# Mutations in a minibinder against a predicted *Marinobacter* phosphoribosyltransferase

The target was a predicted phosphoribosyltransferase from *Marinobacter*.

Target sequence: MAGSSFRDRVEAGQALAQKLRESSIPPDAVVLGLPRGGVPVAWEIARELGLELDIINLRKLGLPGQPELAMGAIAEDGTRYLNTLLVDQLHIPQEAIERVEAEEKAVMAVRTRLFRDVRPQADVTGRTVILVDDGVATGATMKLAVQVLRKRGADWIIVAVPVGPPGTIERFSEVADQCVCLLEPPRFSSVGLWYLDFNQVSEDEVIQALKASMADLRGRNPEGT

Starting minibinder: MSEEVREAIAYIRELFRRLARRAADDDDDDDDEEEEAYYSPGSPAYRRAVFTLDNMDGWEIVD

Predicted structure:
Amino acid sequence: MAGSSFRDRVEAGQALAQKLRESSIPPDAVVLGLPRGGVPVAWEIARELGLELDIINLRKLGLPGQPELAMGAIAEDGTRYLNTLLVDQLHIPQEAIERVEAEEKAVMAVRTRLFRDVRPQADVTGRTVILVDDGVATGATMKLAVQVLRKRGADWIIVAVPVGPPGTIERFSEVADQCVCLLEPPRFSSVGLWYLDFNQVSEDEVIQALKASMADLRGRNPEGT
Amino acid sequence: MSEEVREAIAYIRELFRRLARRAADDDDDDDDEEEEAYYSPGSPAYRRAVFTLDNMDGWEIVD
Repeated sequence: MAGSSFRDRVEAGQALAQKLRESSIPPDAVVLGLPRGGVPVAWEIARELGLELDIINLRKLGLPGQPELAMGAIAEDGTRYLNTLLVDQLHIPQEAIERVEAEEKAVMAVRTRLFRDVRPQADVTGRTVILVDDGVATGATMKLAVQVLRKRGADWIIVAVPVGPPGTIERFSEVADQCVCLLEPPRFSSVGLWYLDFNQVSEDEVIQALKASMADLRGRNPEGT
Repeated sequence: MSEEVREAIAYIRELFRRLARRAADDDDDDDDEEEEAYYSPGSPAYRRAVFTLDNMDGWEIVD
């Protein structure tokens, strides 16, 4: 459906950037992409608006034996989030929670080193953050990312995604300070359905986006200091 | 807790109960194949439960 889908993440990011121009975005705002798929979208926004690009590194904690069900998350700074009501209701043993946490912490450590060898974590304290993914399905990871940014002292949080199920704008306008979502299809199904090309984004592509952003800001940014 | 969340939790509890029974006493019982499909990961019911639980309240910082 040509009018109801994006060719790829580049097109989606450009469309989001145009939509975001309708808002008053402070020049010191920072764009944060959820790795990996959110980063190409975030880079197009950052490039178009002349803003800093970073990633937000967060890993979901799946239930033991049913990893698609999230019981928590762990952030790059070591902060642990848990759905204590869910864990209690399902009688998940503490030992099992700790095992999943240790596994996900190990994976995060490898990713964090890869990305932080390229650039340090952006300081979001007192700034507007544009938090980006290539779409939202359930939104669990996005909600937790907003909470991480609140803890890090972000002043204003804009959730920006090209596509999500009906009610996405309303739901994330309650969780964050603002939500931009270009498509809310009635029969959503999955994020990838709304892209003609939805190839898996590699960690090298994430690294290249971060490098391109840093080079772009230095060489093509403000004429006046 | 909403009725929708309560139903999703009950669904997952029953799924866990079935997995635990299979591990402890894995007799080949085909008497209710439709019910086993309903409680299968990836089923429509499973996907609905995932969506419901991912959007429930109760997320807290625990450190």

All structures and binding changes described here were computational predictions, not experimental observations.

## Tyr46 to Thr and Asp57 to Gln

Tyr46, in the binder's third helix, hydrogen-bonded to target Gln66 and lay against Glu68 and Leu69; the binder's loop residue Asp57 grazed target Asn83 and Leu85. The pair was predicted to be strongly affinity-reducing, leaving the starting design as the incumbent. No reliable pose emerged, and neither mutation could be singled out.

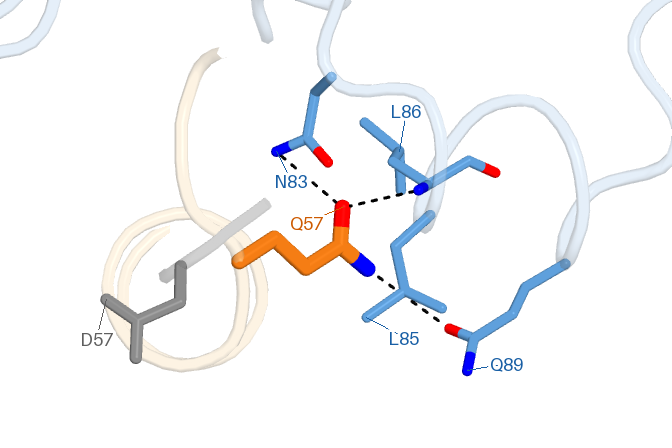
Asp57 to Gln near target Asn83, Leu85 and Leu86, with the old side chain gray, the new orange and target residues blue. These views use one predicted model apiece and draw its polar contacts as dashes; the text follows the consensus of the predictions, so the two can differ.

## Glu60 to Arg

Glu60, in the binder's strand, paired its backbone with target Leu82 and hydrogen-bonded to Thr84. Predicted binding with arginine held at the incumbent's level. The backbone pairing survived while the Thr84 bond disappeared, suggesting that the latter was dispensable.

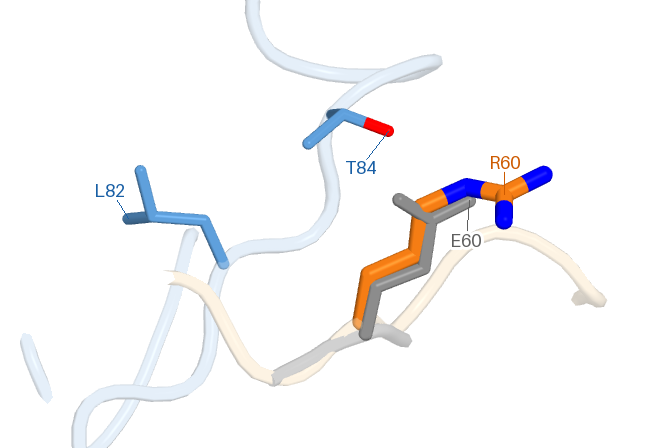
Glu60 to Arg beside target Leu82 and Thr84.

## Ile61 to Glu

The binder's strand residue Ile61 rested on target Tyr81 and Thr79. The glutamate design was a predicted hit comparable to the incumbent and was not retained. It kept both contacts and added a salt bridge to target Lys151, perhaps offset by the cost of desolvating the charge.

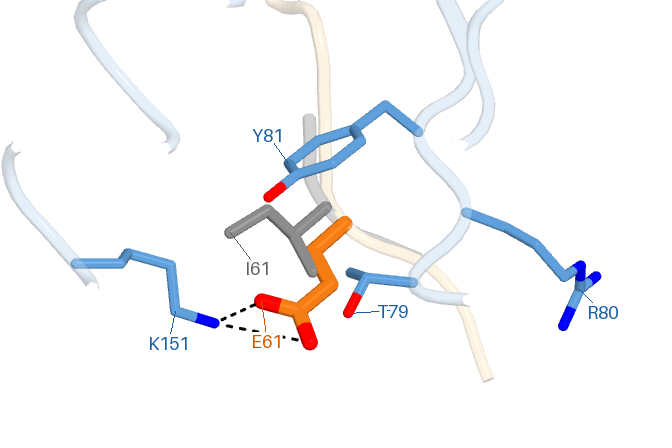
Ile61 to Glu among target Thr79, Tyr81 and Lys151.

## Ile12 to Ala and Leu15 to Met

In the binder's first helix, Ile12 touched target Leu69 and Leu90, while binder Leu15 met target Gln66. Together the mutations were computed to be affinity-neutral. Alanine retained only Leu90 and methionine kept Gln66. Binder Phe16 shifted from target Gln66 to Pro64 and Ile92, possibly compensating.

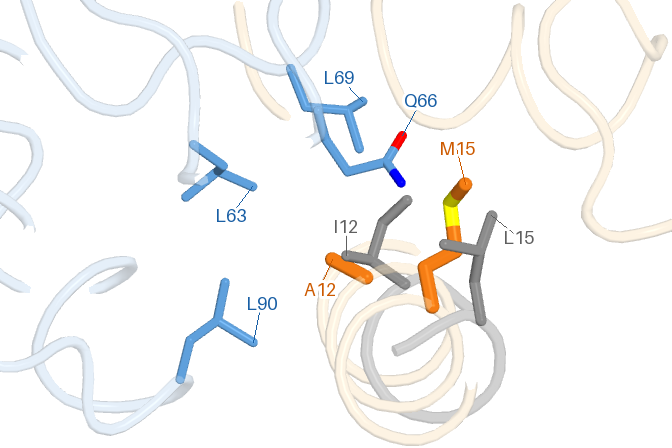
Ile12 to Ala and Leu15 to Met near target Gln66, Leu69 and Leu90.

## Leu19 to Lys and Glu60 to Val

The binder's first-helix Leu19 brushed target Gln66, and its Glu60 bonded to target Leu82 and Thr84. Modelled binding was essentially unchanged. Lysine skimmed target Gly65, and valine preserved the backbone pairing, which probably mattered more than the lost Thr84 bond.

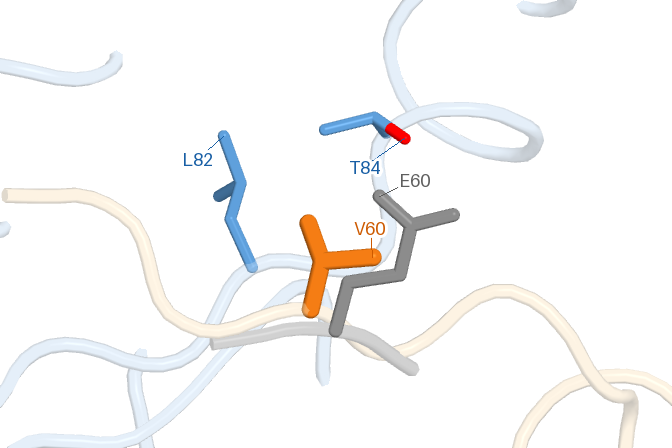
Glu60 to Val beside target Leu82 and Thr84.

## Ile12 to Arg

Binder Ile12 sat against target Leu69 and Leu90. With arginine, the design was a far weaker predicted hit than the incumbent. It could not be placed reliably, probably because a long, charged side chain suited these leucines poorly.

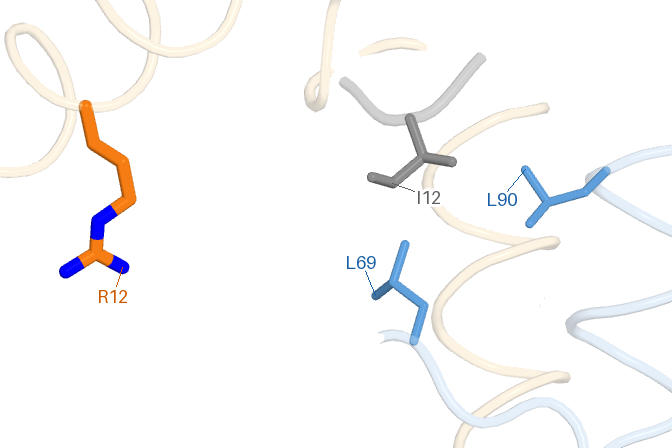
Ile12 to Arg, overlaid on the incumbent's pose, near target Leu69 and Leu90.

## Leu53 to Arg and Asp63 to Gly

The binder's third-helix Leu53 contacted target Leu69 and Leu86, and its terminal Asp63 formed a salt bridge with target Arg80. The prediction classed the pair as severely affinity-reducing, with no dependable pose. Burying a charge, losing the salt bridge, or both could have been responsible.

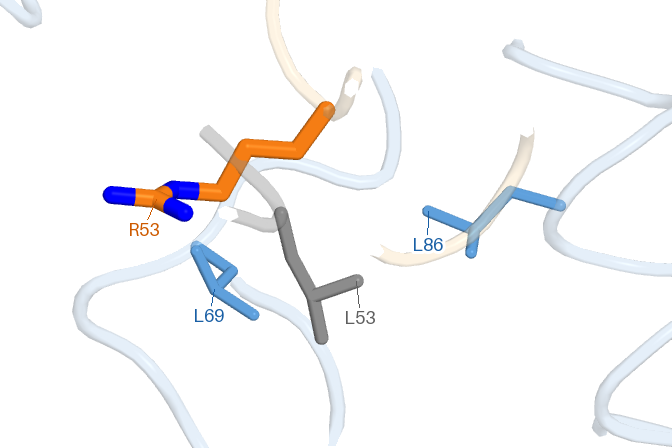
Leu53 to Arg beside target Leu69 and Leu86.

## Asp54 to Pro

Asp54, in the binder's third helix, hydrogen-bonded to target Thr138 and touched Ala140. Predicted binding with proline worsened sharply, and the pose became uncertain. Proline lacks both a carboxylate and a backbone amide hydrogen, so it plausibly removed the bond and distorted the helix.

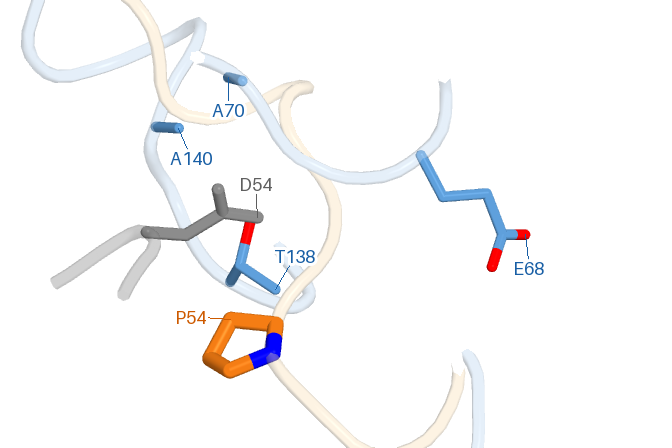
Asp54 to Pro, overlaid on the incumbent's pose, near target Ala70, Thr138 and Ala140.

## Ile61 to Leu

Binder Ile61 lay across target Thr79 and Tyr81. The leucine design was predicted to rank alongside the incumbent. It kept only Tyr81, suggesting that the Thr79 contact contributed little.

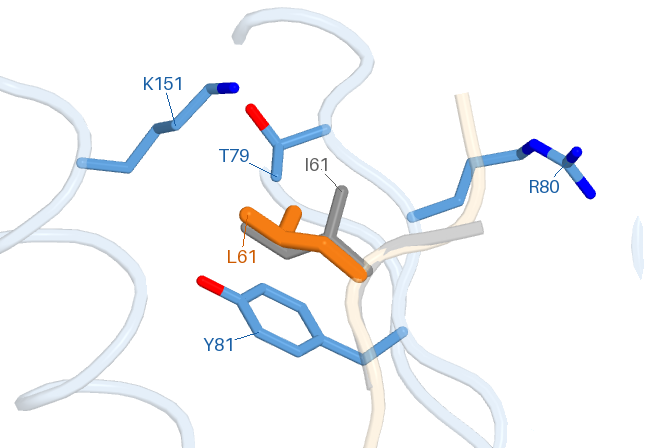
Ile61 to Leu near target Thr79 and Tyr81.

## Leu19 to Met

Binder Leu19 scarcely reached target Gln66. Methionine was computed to be affinity-neutral. It only brushed target Gly65 and Gln66, apparently too peripheral to matter.

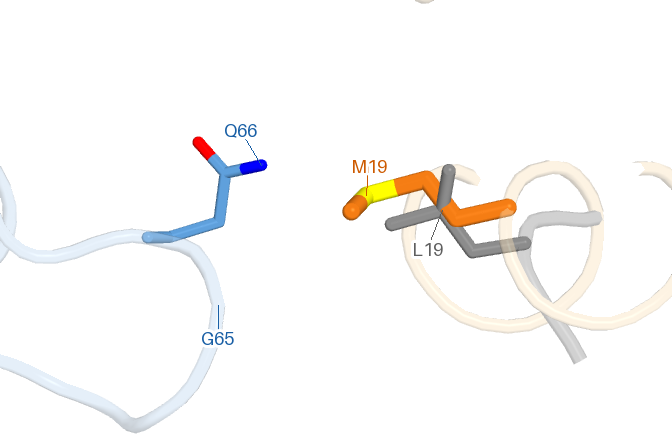
Leu19 to Met near target Gly65 and Gln66.

## Val50 to Ile and Ile61 to Glu

The binder's third-helix Val50 touched target Leu69, and its Ile61 touched target Thr79 and Tyr81. Predicted binding improved, and the design carrying both mutations became the incumbent.

Isoleucine stayed on Leu69, and glutamate again bridged to target Lys151. New hydrogen bonds joined binder Tyr46 to target Glu68 and binder Asp54 to the target's Ala70 backbone. Because Ile61 to Glu alone had been neutral, the gain likely required Ile50, by itself or together with Glu61. Its extra carbon may have fitted the hydrophobic surface more closely.

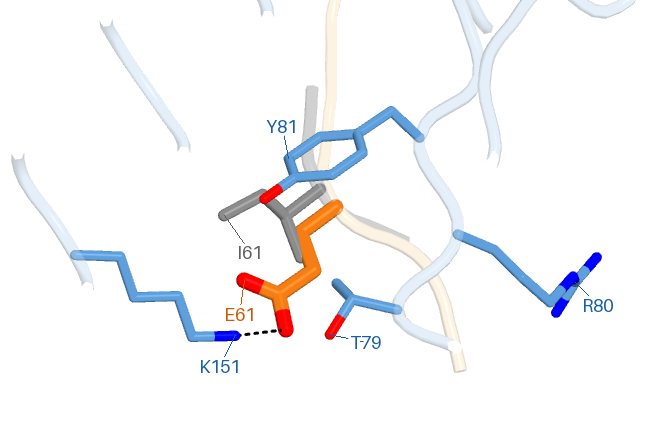
Ile61 to Glu among target Thr79, Tyr81 and Lys151.

## Met56 to Ala

The binder's loop residue Met56 nestled against target Asn83, Leu85 and Leu86. The alanine design was a weaker predicted hit than the incumbent. Alanine hardly reached Leu85, and binder Leu53 also lost target Leu86, suggesting that this patch needed a larger nonpolar side chain.

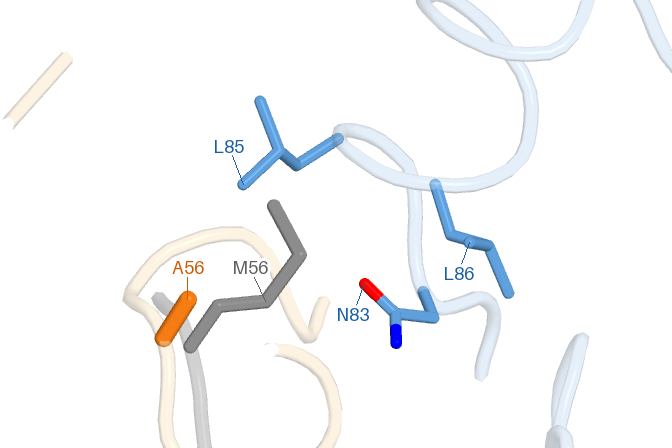
Met56 to Ala beside target Asn83, Leu85 and Leu86.

## Glu60 to Asp

Binder Glu60 paired with the target's Leu82 backbone and both touched and hydrogen-bonded to Thr84. Shortening it was predicted to be strongly affinity-reducing. Both hydrogen bonds persisted, and the small packing losses, including that against Thr84, did not explain so large a drop. Aspartate's low strand propensity might, since arginine and valine were tolerated.

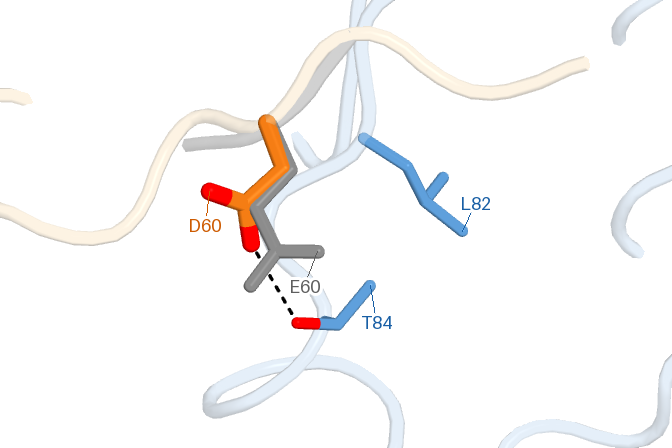
Glu60 to Asp beside target Leu82 and Thr84.

## Tyr46 to Met

Binder Tyr46 now hydrogen-bonded to target Gln66 and Glu68. Computed binding with methionine held steady. Both bonds vanished, but binder Ile12 gained contact with target Leu69, and binder Ile50 with target Glu68, perhaps making up the difference.

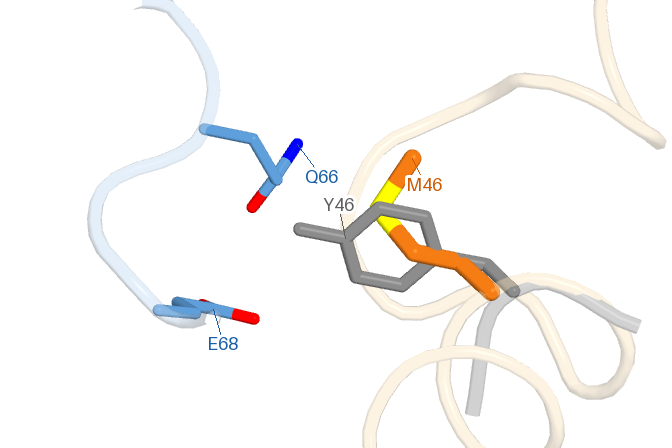
Tyr46 to Met near target Gln66 and Glu68.

## Asp54 to Glu

Binder Asp54 hydrogen-bonded to target Thr138 and the Ala70 backbone, and touched Ala140. The glutamate design was a stronger predicted hit than the incumbent and replaced it. Glutamate kept those interactions, added packing against target Leu69 and Ala70, and formed a salt bridge with target Lys60. The additional methylene probably brought the same negative charge within reach of the lysine.

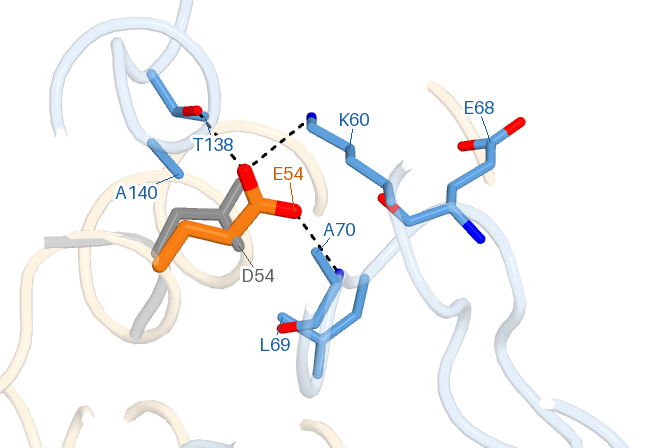
Asp54 to Glu among target Lys60, Leu69, Ala70, Thr138 and Ala140.

## Leu19 to Lys

Binder Leu19 made glancing contact with target Gly65. Lysine was predicted to be affinity-neutral and was not kept. It hydrogen-bonded to the Gly65 backbone, but at the interface rim such a bond may merely have replaced one to water.

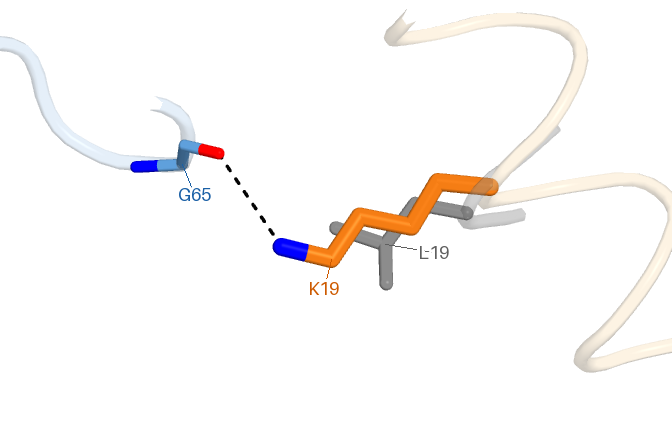
Leu19 to Lys near target Gly65.

## Tyr46 to Thr and Glu60 to Arg

Binder Tyr46 bonded to target Gln66 and Glu68, and binder Glu60 to target Leu82 and Thr84. Predicted binding with the pair worsened. Threonine only grazed Gln66, while arginine kept the backbone pairing but lost the Thr84 bond. Arginine's earlier neutrality pointed to threonine, although in a different background. Unlike the tolerated methionine, threonine is short and β-branched, and may have suited this helix poorly.

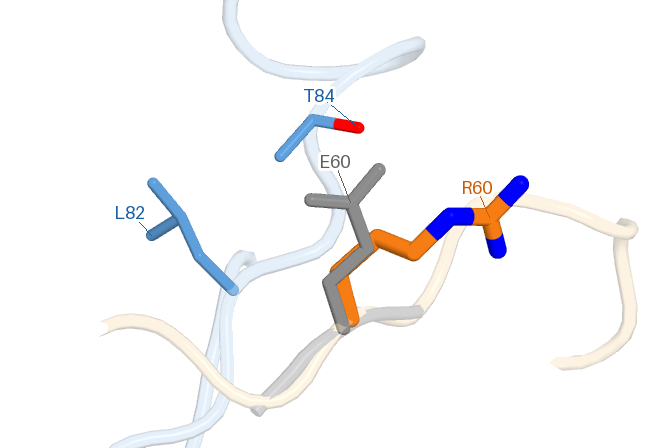
Glu60 to Arg beside target Leu82 and Thr84.

## Val50 to Ile, Asp54 to Glu and Ile61 to Glu combined

The best design carried these three mutations. It was predicted to bind far better than the starting design, with a confidently modelled interface.

Final sequence: MSEEVREAIAYIRELFRRLARRAADDDDDDDDEEEEAYYSPGSPAYRRAIFTLENMDGWEEVD

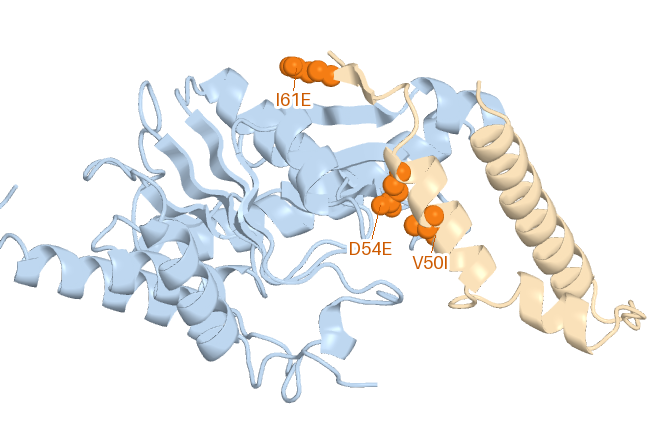
The final complex, with the target pale blue, the binder pale orange and the mutated side chains as orange spheres.

The predictions favored nonpolar coverage of target Leu69, Leu85, Leu86 and Leu90, supplied by binder Ile12, Ile50, Leu53 and Met56. Beside this patch, they favored glutamate at binder position 54, long enough to reach target Lys60 while bonding to Thr138 and Ala70.

The favored binder also paired its backbone with target Arg80, Leu82 and Thr84. Along this stretch, binder position 60 accepted glutamate, arginine or valine, and position 61 isoleucine, leucine or glutamate. Binder Trp59 lay against target Met71, Tyr81 and Leu144 but was never varied. Elsewhere on the binder, position 46 accepted tyrosine or methionine, and position 19 mattered little.

The predictions argued against arginine at binder position 12, proline at 54, alanine at 56 and aspartate at 60. Threonine at 46 and arginine at 53 were also suspect, although each was tested only alongside another mutation.